A binder at this site on a bacterial MoaF-like domain-containing protein has to fit a surface of beta strands and adjoining loops, where acidic side chains lie among aromatic and aliphatic ones. Charge, backbone hydrogen bonding and nonpolar contact must be accommodated together. All structures and effects described here come from computational prediction, not measurement.

The target sequence is MPTIEYMASNTPSPYVFPAVGNLYEVDYGGDLLVRLEFHSISSLTIYGMKGKYKDFVETVKIEVTPLRQDVFMVAWQEENQTTVVHVEDFGKGVIYANITKPGNEFMRIEGPFRRVE

The starting nanobody is QVQLQESGGGLVQAGGSLRLSCTVSGRTFRAGAIGWFRQAAGKGREFVAAMTLSAGITYHTDSVKGRFTISKDSAKNTMYLQMNSLKPEDTAVYYCAHFGSRGYLNREEDYDNWGQGTQVTVSS

In silico complex, binder last:
Amino acid sequence: MPTIEYMASNTPSPYVFPAVGNLYEVDYGGDLLVRLEFHSISSLTIYGMKGKYKDFVETVKIEVTPLRQDVFMVAWQEENQTTVVHVEDFGKGVIYANITKPGNEFMRIEGPFRRVE
Amino acid sequence: QVQLQESGGGLVQAGGSLRLSCTVSGRTFRAGAIGWFRQAAGKGREFVAAMTLSAGITYHTDSVKGRFTISKDSAKNTMYLQMNSLKPEDTAVYYCAHFGSRGYLNREEDYDNWGQGTQVTVSS
């Protein structure tokens, strides 16, 4: 797995990341439907559910940064060097994703997300 | 390193059932998946079914959907492929394989460890 470097001051956040132990589904529109399984504050498995990413699976090491109540930044790098930054707004139920792929492809996408039951 | 051992193959009449087992050793089940592939004589290996180890999401190729069921027993580190309503076209060597951390569950090249295979023969 790629290594994430995180450098910051040592001030702890009072906000607890609510996603650990849960599976979410985010709909970015079109054929881009993804499930996110948060195993811990440092581990996420991504499941592609539609289109050309159907049946795609990747487990990544993540870095979670609390931004404010109910809003968290989640960052990771995938094995193929794709870099992803999420802003996950649990209050509004929306994920904003910035995705940089090898070869200078940059995507800014957003979509509603919900806990899967 | 993950090691896999298939069992449960054999000869069965069309319409019958078999249960294949895949016992995994060398590490506990966690993230990733176990997949089943099969290879008929003179053909390439084709995807049959897979299950993700944490979320338990199951996948089946269309020709076995409704007939084959994949399940796990985490206490025994064992994955099962229950094969019902068997057809002569299901005759093949069946392999289980471990999916690591990235790829498509239906692509054999994305699996990192393979069992030795077990023969399933379905007579008409």

Numbering is sequential along each chain, not by an antibody scheme. In the starting model, the binder's CDR3 pairs its backbone with the target strand from Asp55 to Thr59, while CDR2 lies over target Tyr47. Each design mutates the template, the best binder so far.

Introduced into CDR2, Leu53 to Trp is a neutral change for predicted binding. Neither side chain keeps in contact with the target, so the larger ring appears to add nothing, and the template is unchanged.

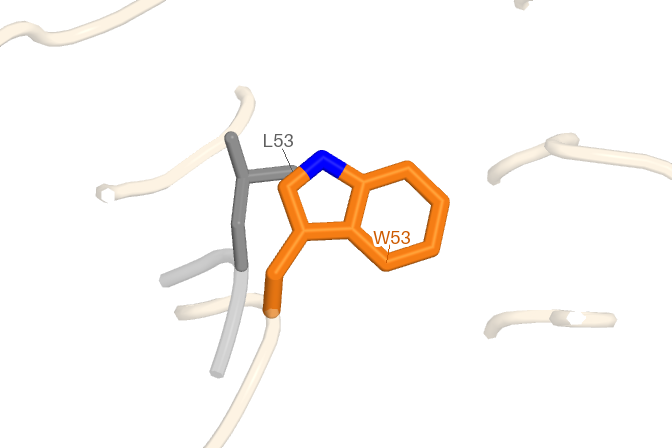
Leu53 to Trp, with the old side chain gray and the new one orange; target residues, blue in the close-ups, are too distant to appear here. Only one of the repeated predictions is pictured each time, with dashes for its possible hydrogen bonds; only those that persist from model to model count as bonds in the text.

Predicted binding after Arg102 to Tyr, Gly103 to Met and Leu105 to Met, all in CDR3, is much weaker. In the template, Arg102 forms a salt bridge with target Glu58, while Gly103 and Leu105 make backbone hydrogen bonds to target Val57 and Asp55. The variant cannot be placed reliably, and the three effects cannot be separated.

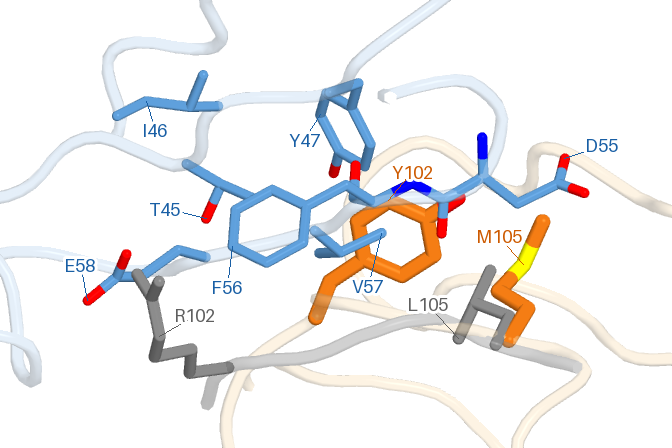
Arg102 to Tyr and Leu105 to Met, overlaid on the earlier design's pose, near target Tyr47 and Asp55 through Glu58.

If Ser101 in CDR3 is mutated to Tyr, predicted binding stays about level. The backbone hydrogen bond to target Thr59 persists and a hydrogen bond to target Glu79 appears, but binder Ala55 loses contact with target Tyr47. These changes may offset each other, and the template keeps Ser101.

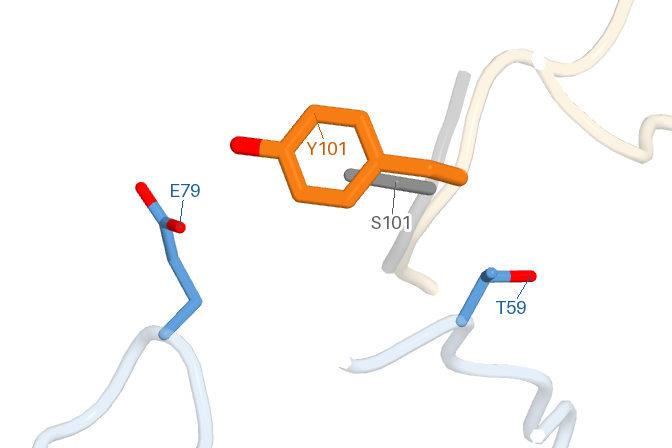
Ser101 to Tyr, with target Thr59 and Glu79.

Together, Ile57 to Gly in CDR2 and Tyr104 to Thr and Leu105 to Tyr in CDR3 are a major setback for predicted binding. Ile57 normally rests on target Tyr47, Tyr104 against target Tyr53, Asp55 and Phe56, and Leu105 against target Val57. No dependable complex emerges, plausibly because several nonpolar contacts are disturbed at once.

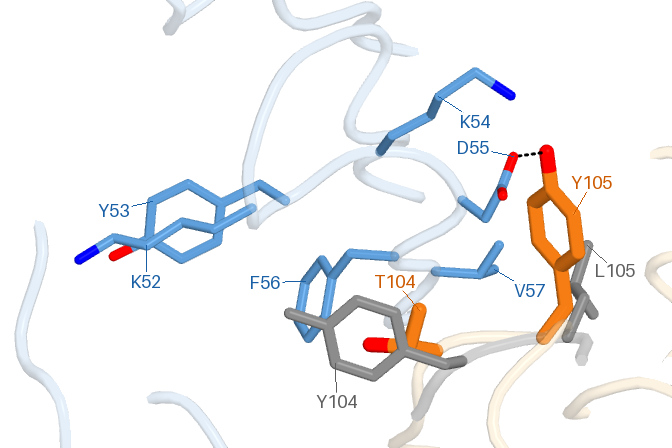
Tyr104 to Thr and Leu105 to Tyr, with target Lys52 through Val57.

Modelled binding after Ser54 to Phe in CDR2 is far weaker. The serine hydrogen-bonds to target Glu37, which a phenyl ring cannot do. The variant's placement is uncertain, so the lost hydroxyl and the added bulk both remain possible causes.

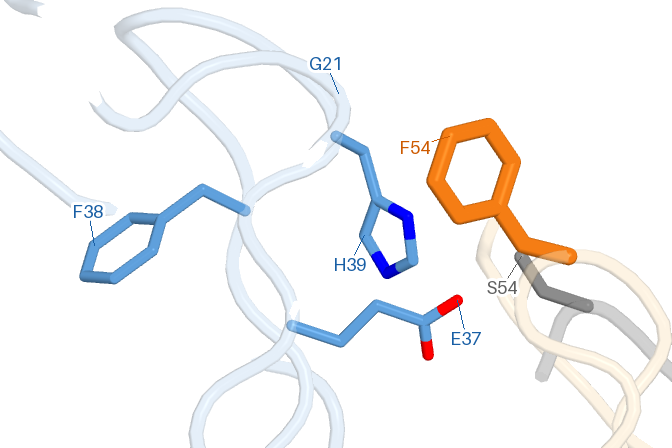
Ser54 to Phe, with target Gly21, Glu37, Phe38 and His39.

If Ala55 in CDR2 becomes Tyr, predicted binding goes down. The residue leaves target Tyr47 and instead touches and hydrogen-bonds to target Gly21, Asn22 and Glu37. These new contacts do not explain the decline, although the small methyl group may simply fit better beside Tyr47.

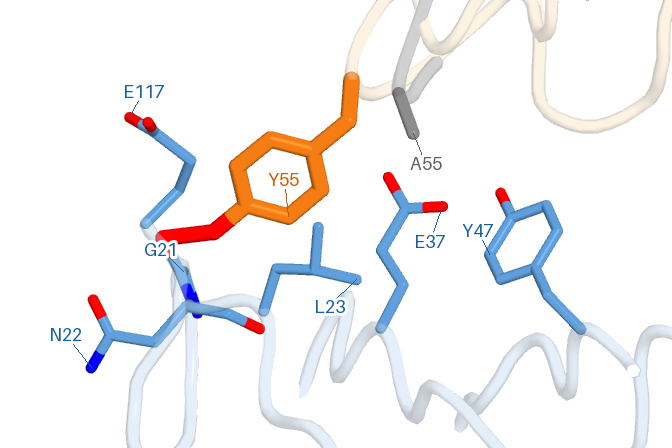
Ala55 to Tyr, with target Gly21, Asn22, Leu23, Glu37 and Tyr47.

In CDR3, Leu105 to Val is an improvement for predicted binding, and it enters the template. Valine keeps the backbone hydrogen bond to target Asp55 and the contact with target Val57, while binder Ala55 loses touch with target Tyr47. The contacts do not account for the gain, but valine's preference for extended backbones may suit the strand pairing.

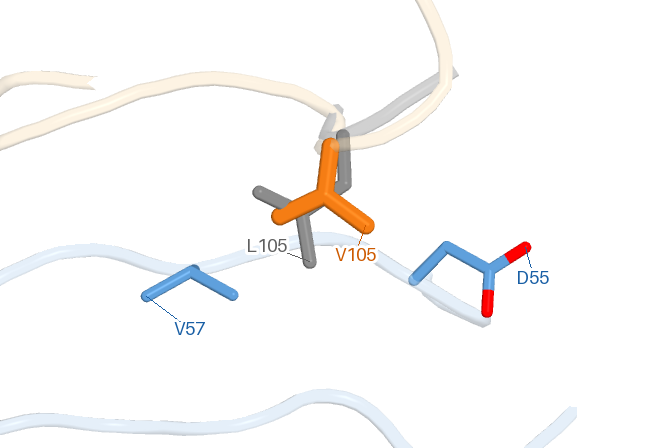
Leu105 to Val, with target Asp55 and Val57.

Computed binding after Ser101 to Phe is much weaker. Serine bonds to the backbone of target Thr59, whereas the variant has no trustworthy binding geometry. Bulk alone is an unlikely cause, because Tyr was tolerated on the earlier template. The tyrosine hydroxyl, which reached target Glu79, may make the difference.

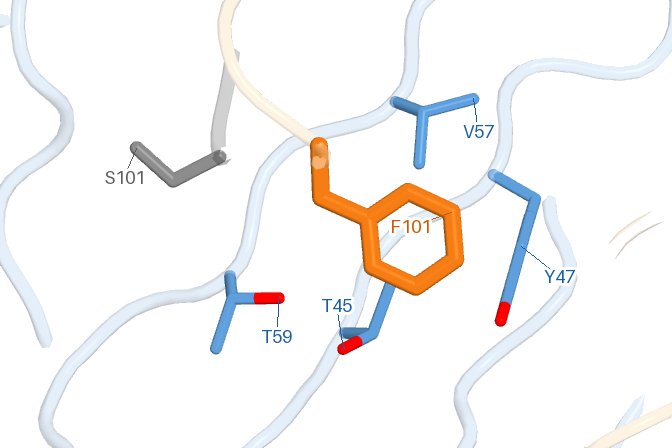
Ser101 to Phe, with target Thr45, Tyr47, Val57 and Thr59.

If Tyr59 to Phe in CDR2 is combined with Phe99 to Tyr and Gly103 to Asp in CDR3, predicted binding falls sharply. In the template, Tyr59 touches target Asp55, and Phe99 and Gly103 meet target Val57. The variant is not docked convincingly. A new negative charge near an acidic strand is a possible cause, though this design does not isolate it.

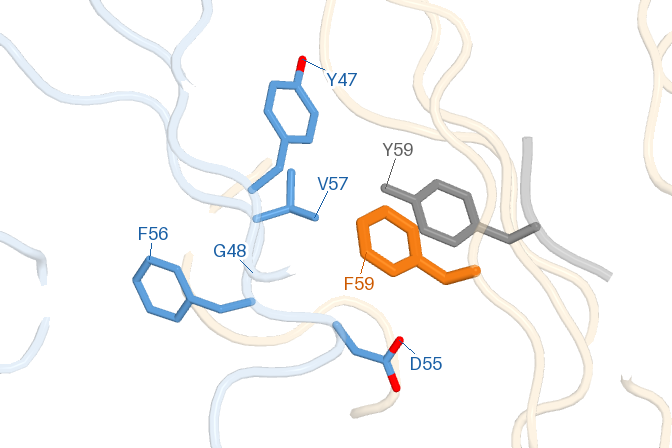
Tyr59 to Phe, with target Tyr47, Gly48, Asp55, Phe56 and Val57.

On its own, Tyr104 to Asn in CDR3 is a large setback for predicted binding. Tyrosine lies against target Tyr53 and Phe56 and hydrogen-bonds to the backbone of target Lys52. Asparagine instead bonds to the backbone of target Lys54 and touches target Asp55. Although binder Ala55 regains target Tyr47, a small amide appears to be a poor substitute for a ring among aromatic neighbors.

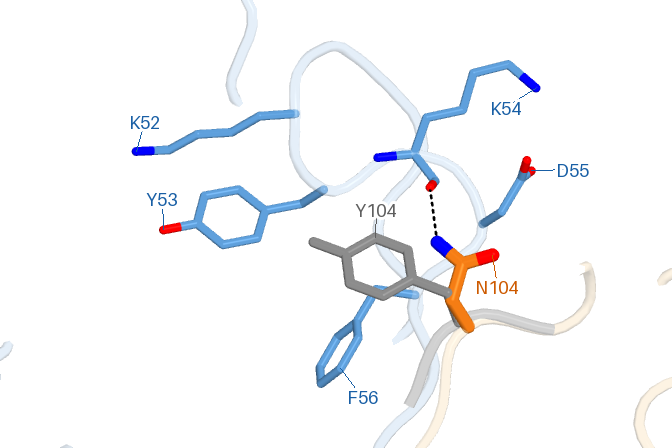
Tyr104 to Asn, with target Lys52 through Phe56.

Predicted binding after Ser101 to Arg, Arg102 to Leu and Val105 to Ile is about the same. Leu102 gives up the salt bridge to target Glu58 but still touches target Phe56, Glu58 and Glu79, while Arg101 forms salt bridges with both glutamates. Ile105 reproduces the valine's contacts. Elsewhere, binder Ile57 gains target Leu23 and binder Tyr104 loses target Tyr53. The relocated positive charge may compensate for the lost one, but the template is retained.

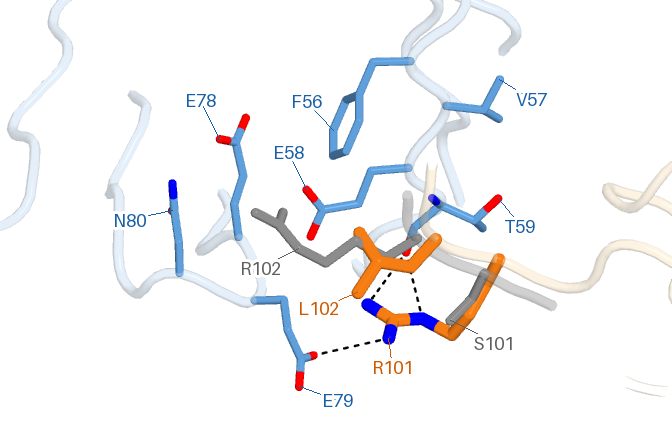
Ser101 to Arg and Arg102 to Leu, with target Phe56 through Thr59 and Glu78 through Asn80.

If Val105 is mutated to Tyr, modelled binding drops steeply. Valine pairs with the backbone of target Asp55 and sits against target Val57, whereas the variant finds no credible position. Since Leu, Val and Ile are all accommodated, the ring is probably too large here.

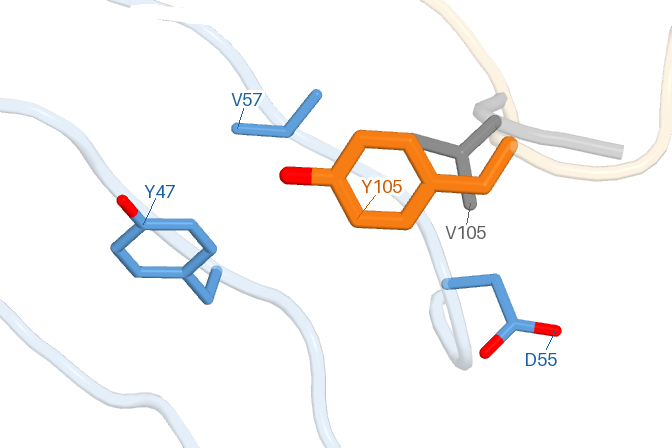
Val105 to Tyr, with target Tyr47, Asp55 and Val57.

Introduced into CDR2, Thr52 to Ala improves predicted binding and is carried forward. Alanine still touches target Tyr47, and binder Ala55 now contacts that residue and hydrogen-bonds to it through its own backbone, although binder Val105 loses target Val57. The smaller side chain may let the loop settle closer to the tyrosine.

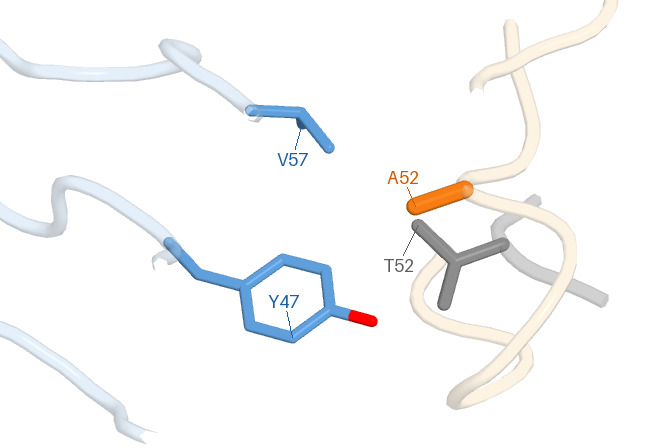
Thr52 to Ala, with target Tyr47 and Val57.

Predicted binding after Ala31 to Leu in CDR1, Tyr59 to Trp in CDR2 and Tyr104 to Phe in CDR3 is stronger, and all three join the template. Ala31 only grazes target Thr59, whereas Leu31 rests on target His39. Trp59 extends the tyrosine's contact with target Asp55 to Tyr47 and Val57, and hydrogen-bonds to Asp55. Phe104 stays against target Tyr53 and Phe56 without the hydrogen bond to target Lys52. Binder Val105 regains target Val57, while binder Ala55 loses its hydrogen bond to target Tyr47. Broader nonpolar contact plausibly explains the gain, but no single mutation can be credited.

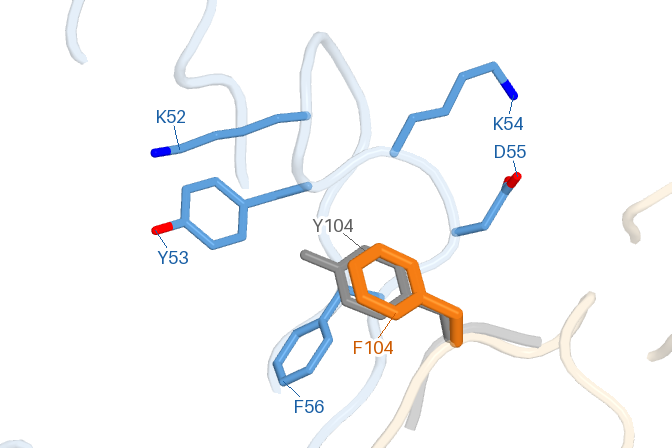
Tyr104 to Phe, with target Lys52 through Phe56.

If Ser54 to Tyr, Trp59 to Lys and Arg102 to Tyr are made together, predicted binding goes down substantially. They remove the serine that bonds to target Glu37, the ring spanning target Tyr47, Asp55 and Val57, and the arginine paired with target Glu58. The complex is too uncertain to show which loss matters most.

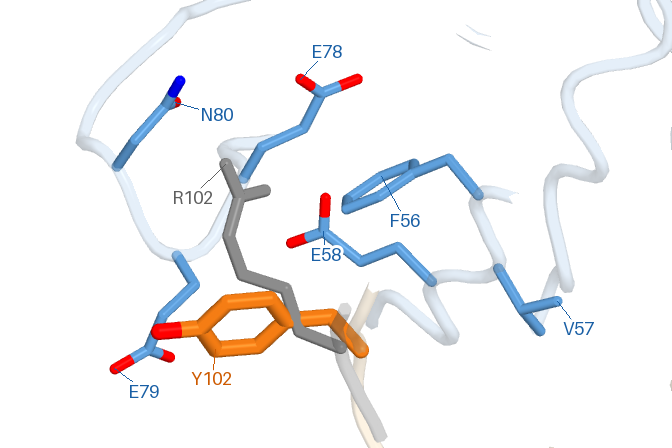
Arg102 to Tyr, with target Phe56 through Glu58 and Glu78 through Asn80.

Introduced alone, Gly103 to Asp is a severe setback for predicted binding. The backbone hydrogen bond to target Val57 survives, but the carboxylate lies close to target Glu58. Binder Arg102 loses its salt bridge to that glutamate and its contact with target Phe56. Charge repulsion is the likely cause, and new contacts from binder Ser101 to target Glu58 and Thr59 do not compensate.

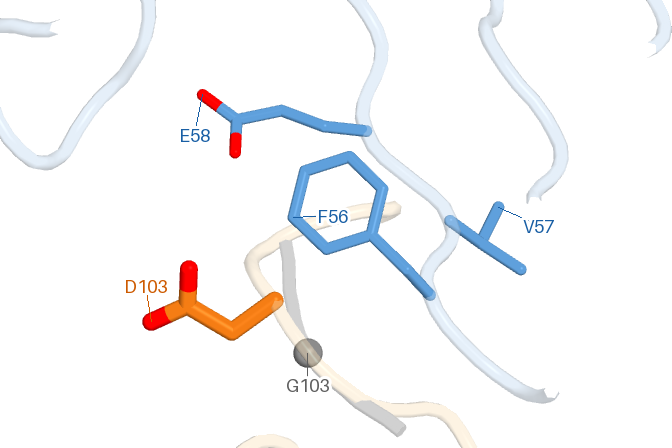
Gly103 to Asp, with target Phe56, Val57 and Glu58.

The best design overall carries Ala31 to Leu, Thr52 to Ala, Tyr59 to Trp, Tyr104 to Phe and Leu105 to Val. Its interface is modelled with confidence, and its predicted binding is far stronger than that of the starting nanobody.

Its sequence is QVQLQESGGGLVQAGGSLRLSCTVSGRTFRLGAIGWFRQAAGKGREFVAAMALSAGITWHTDSVKGRFTISKDSAKNTMYLQMNSLKPEDTAVYYCAHFGSRGFVNREEDYDNWGQGTQVTVSS

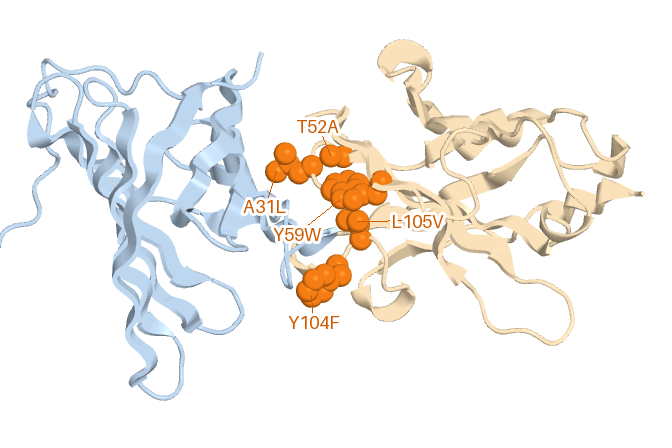
The final complex, with the target pale blue, the binder pale orange and side chains that differ from the start shown as orange spheres.

The predictions favor a CDR3 that pairs with target Asp55, Val57 and Thr59 through the backbone of binder positions 105, 103 and 101. They favor glycine at 103, a compact aliphatic residue at 105, an aromatic ring at 104 against target Tyr53 and Phe56, and an arginine within reach of target Glu58. In CDR2, they favor small residues at 52 and 55 beside target Tyr47 and serine at 54 for target Glu37. Trp59 and Leu31 add contact, though they are supported only in combination. The predictions disfavor a negative charge at 103, a small polar residue at 104, Phe at 54 or 101, and Tyr at 55 or 105.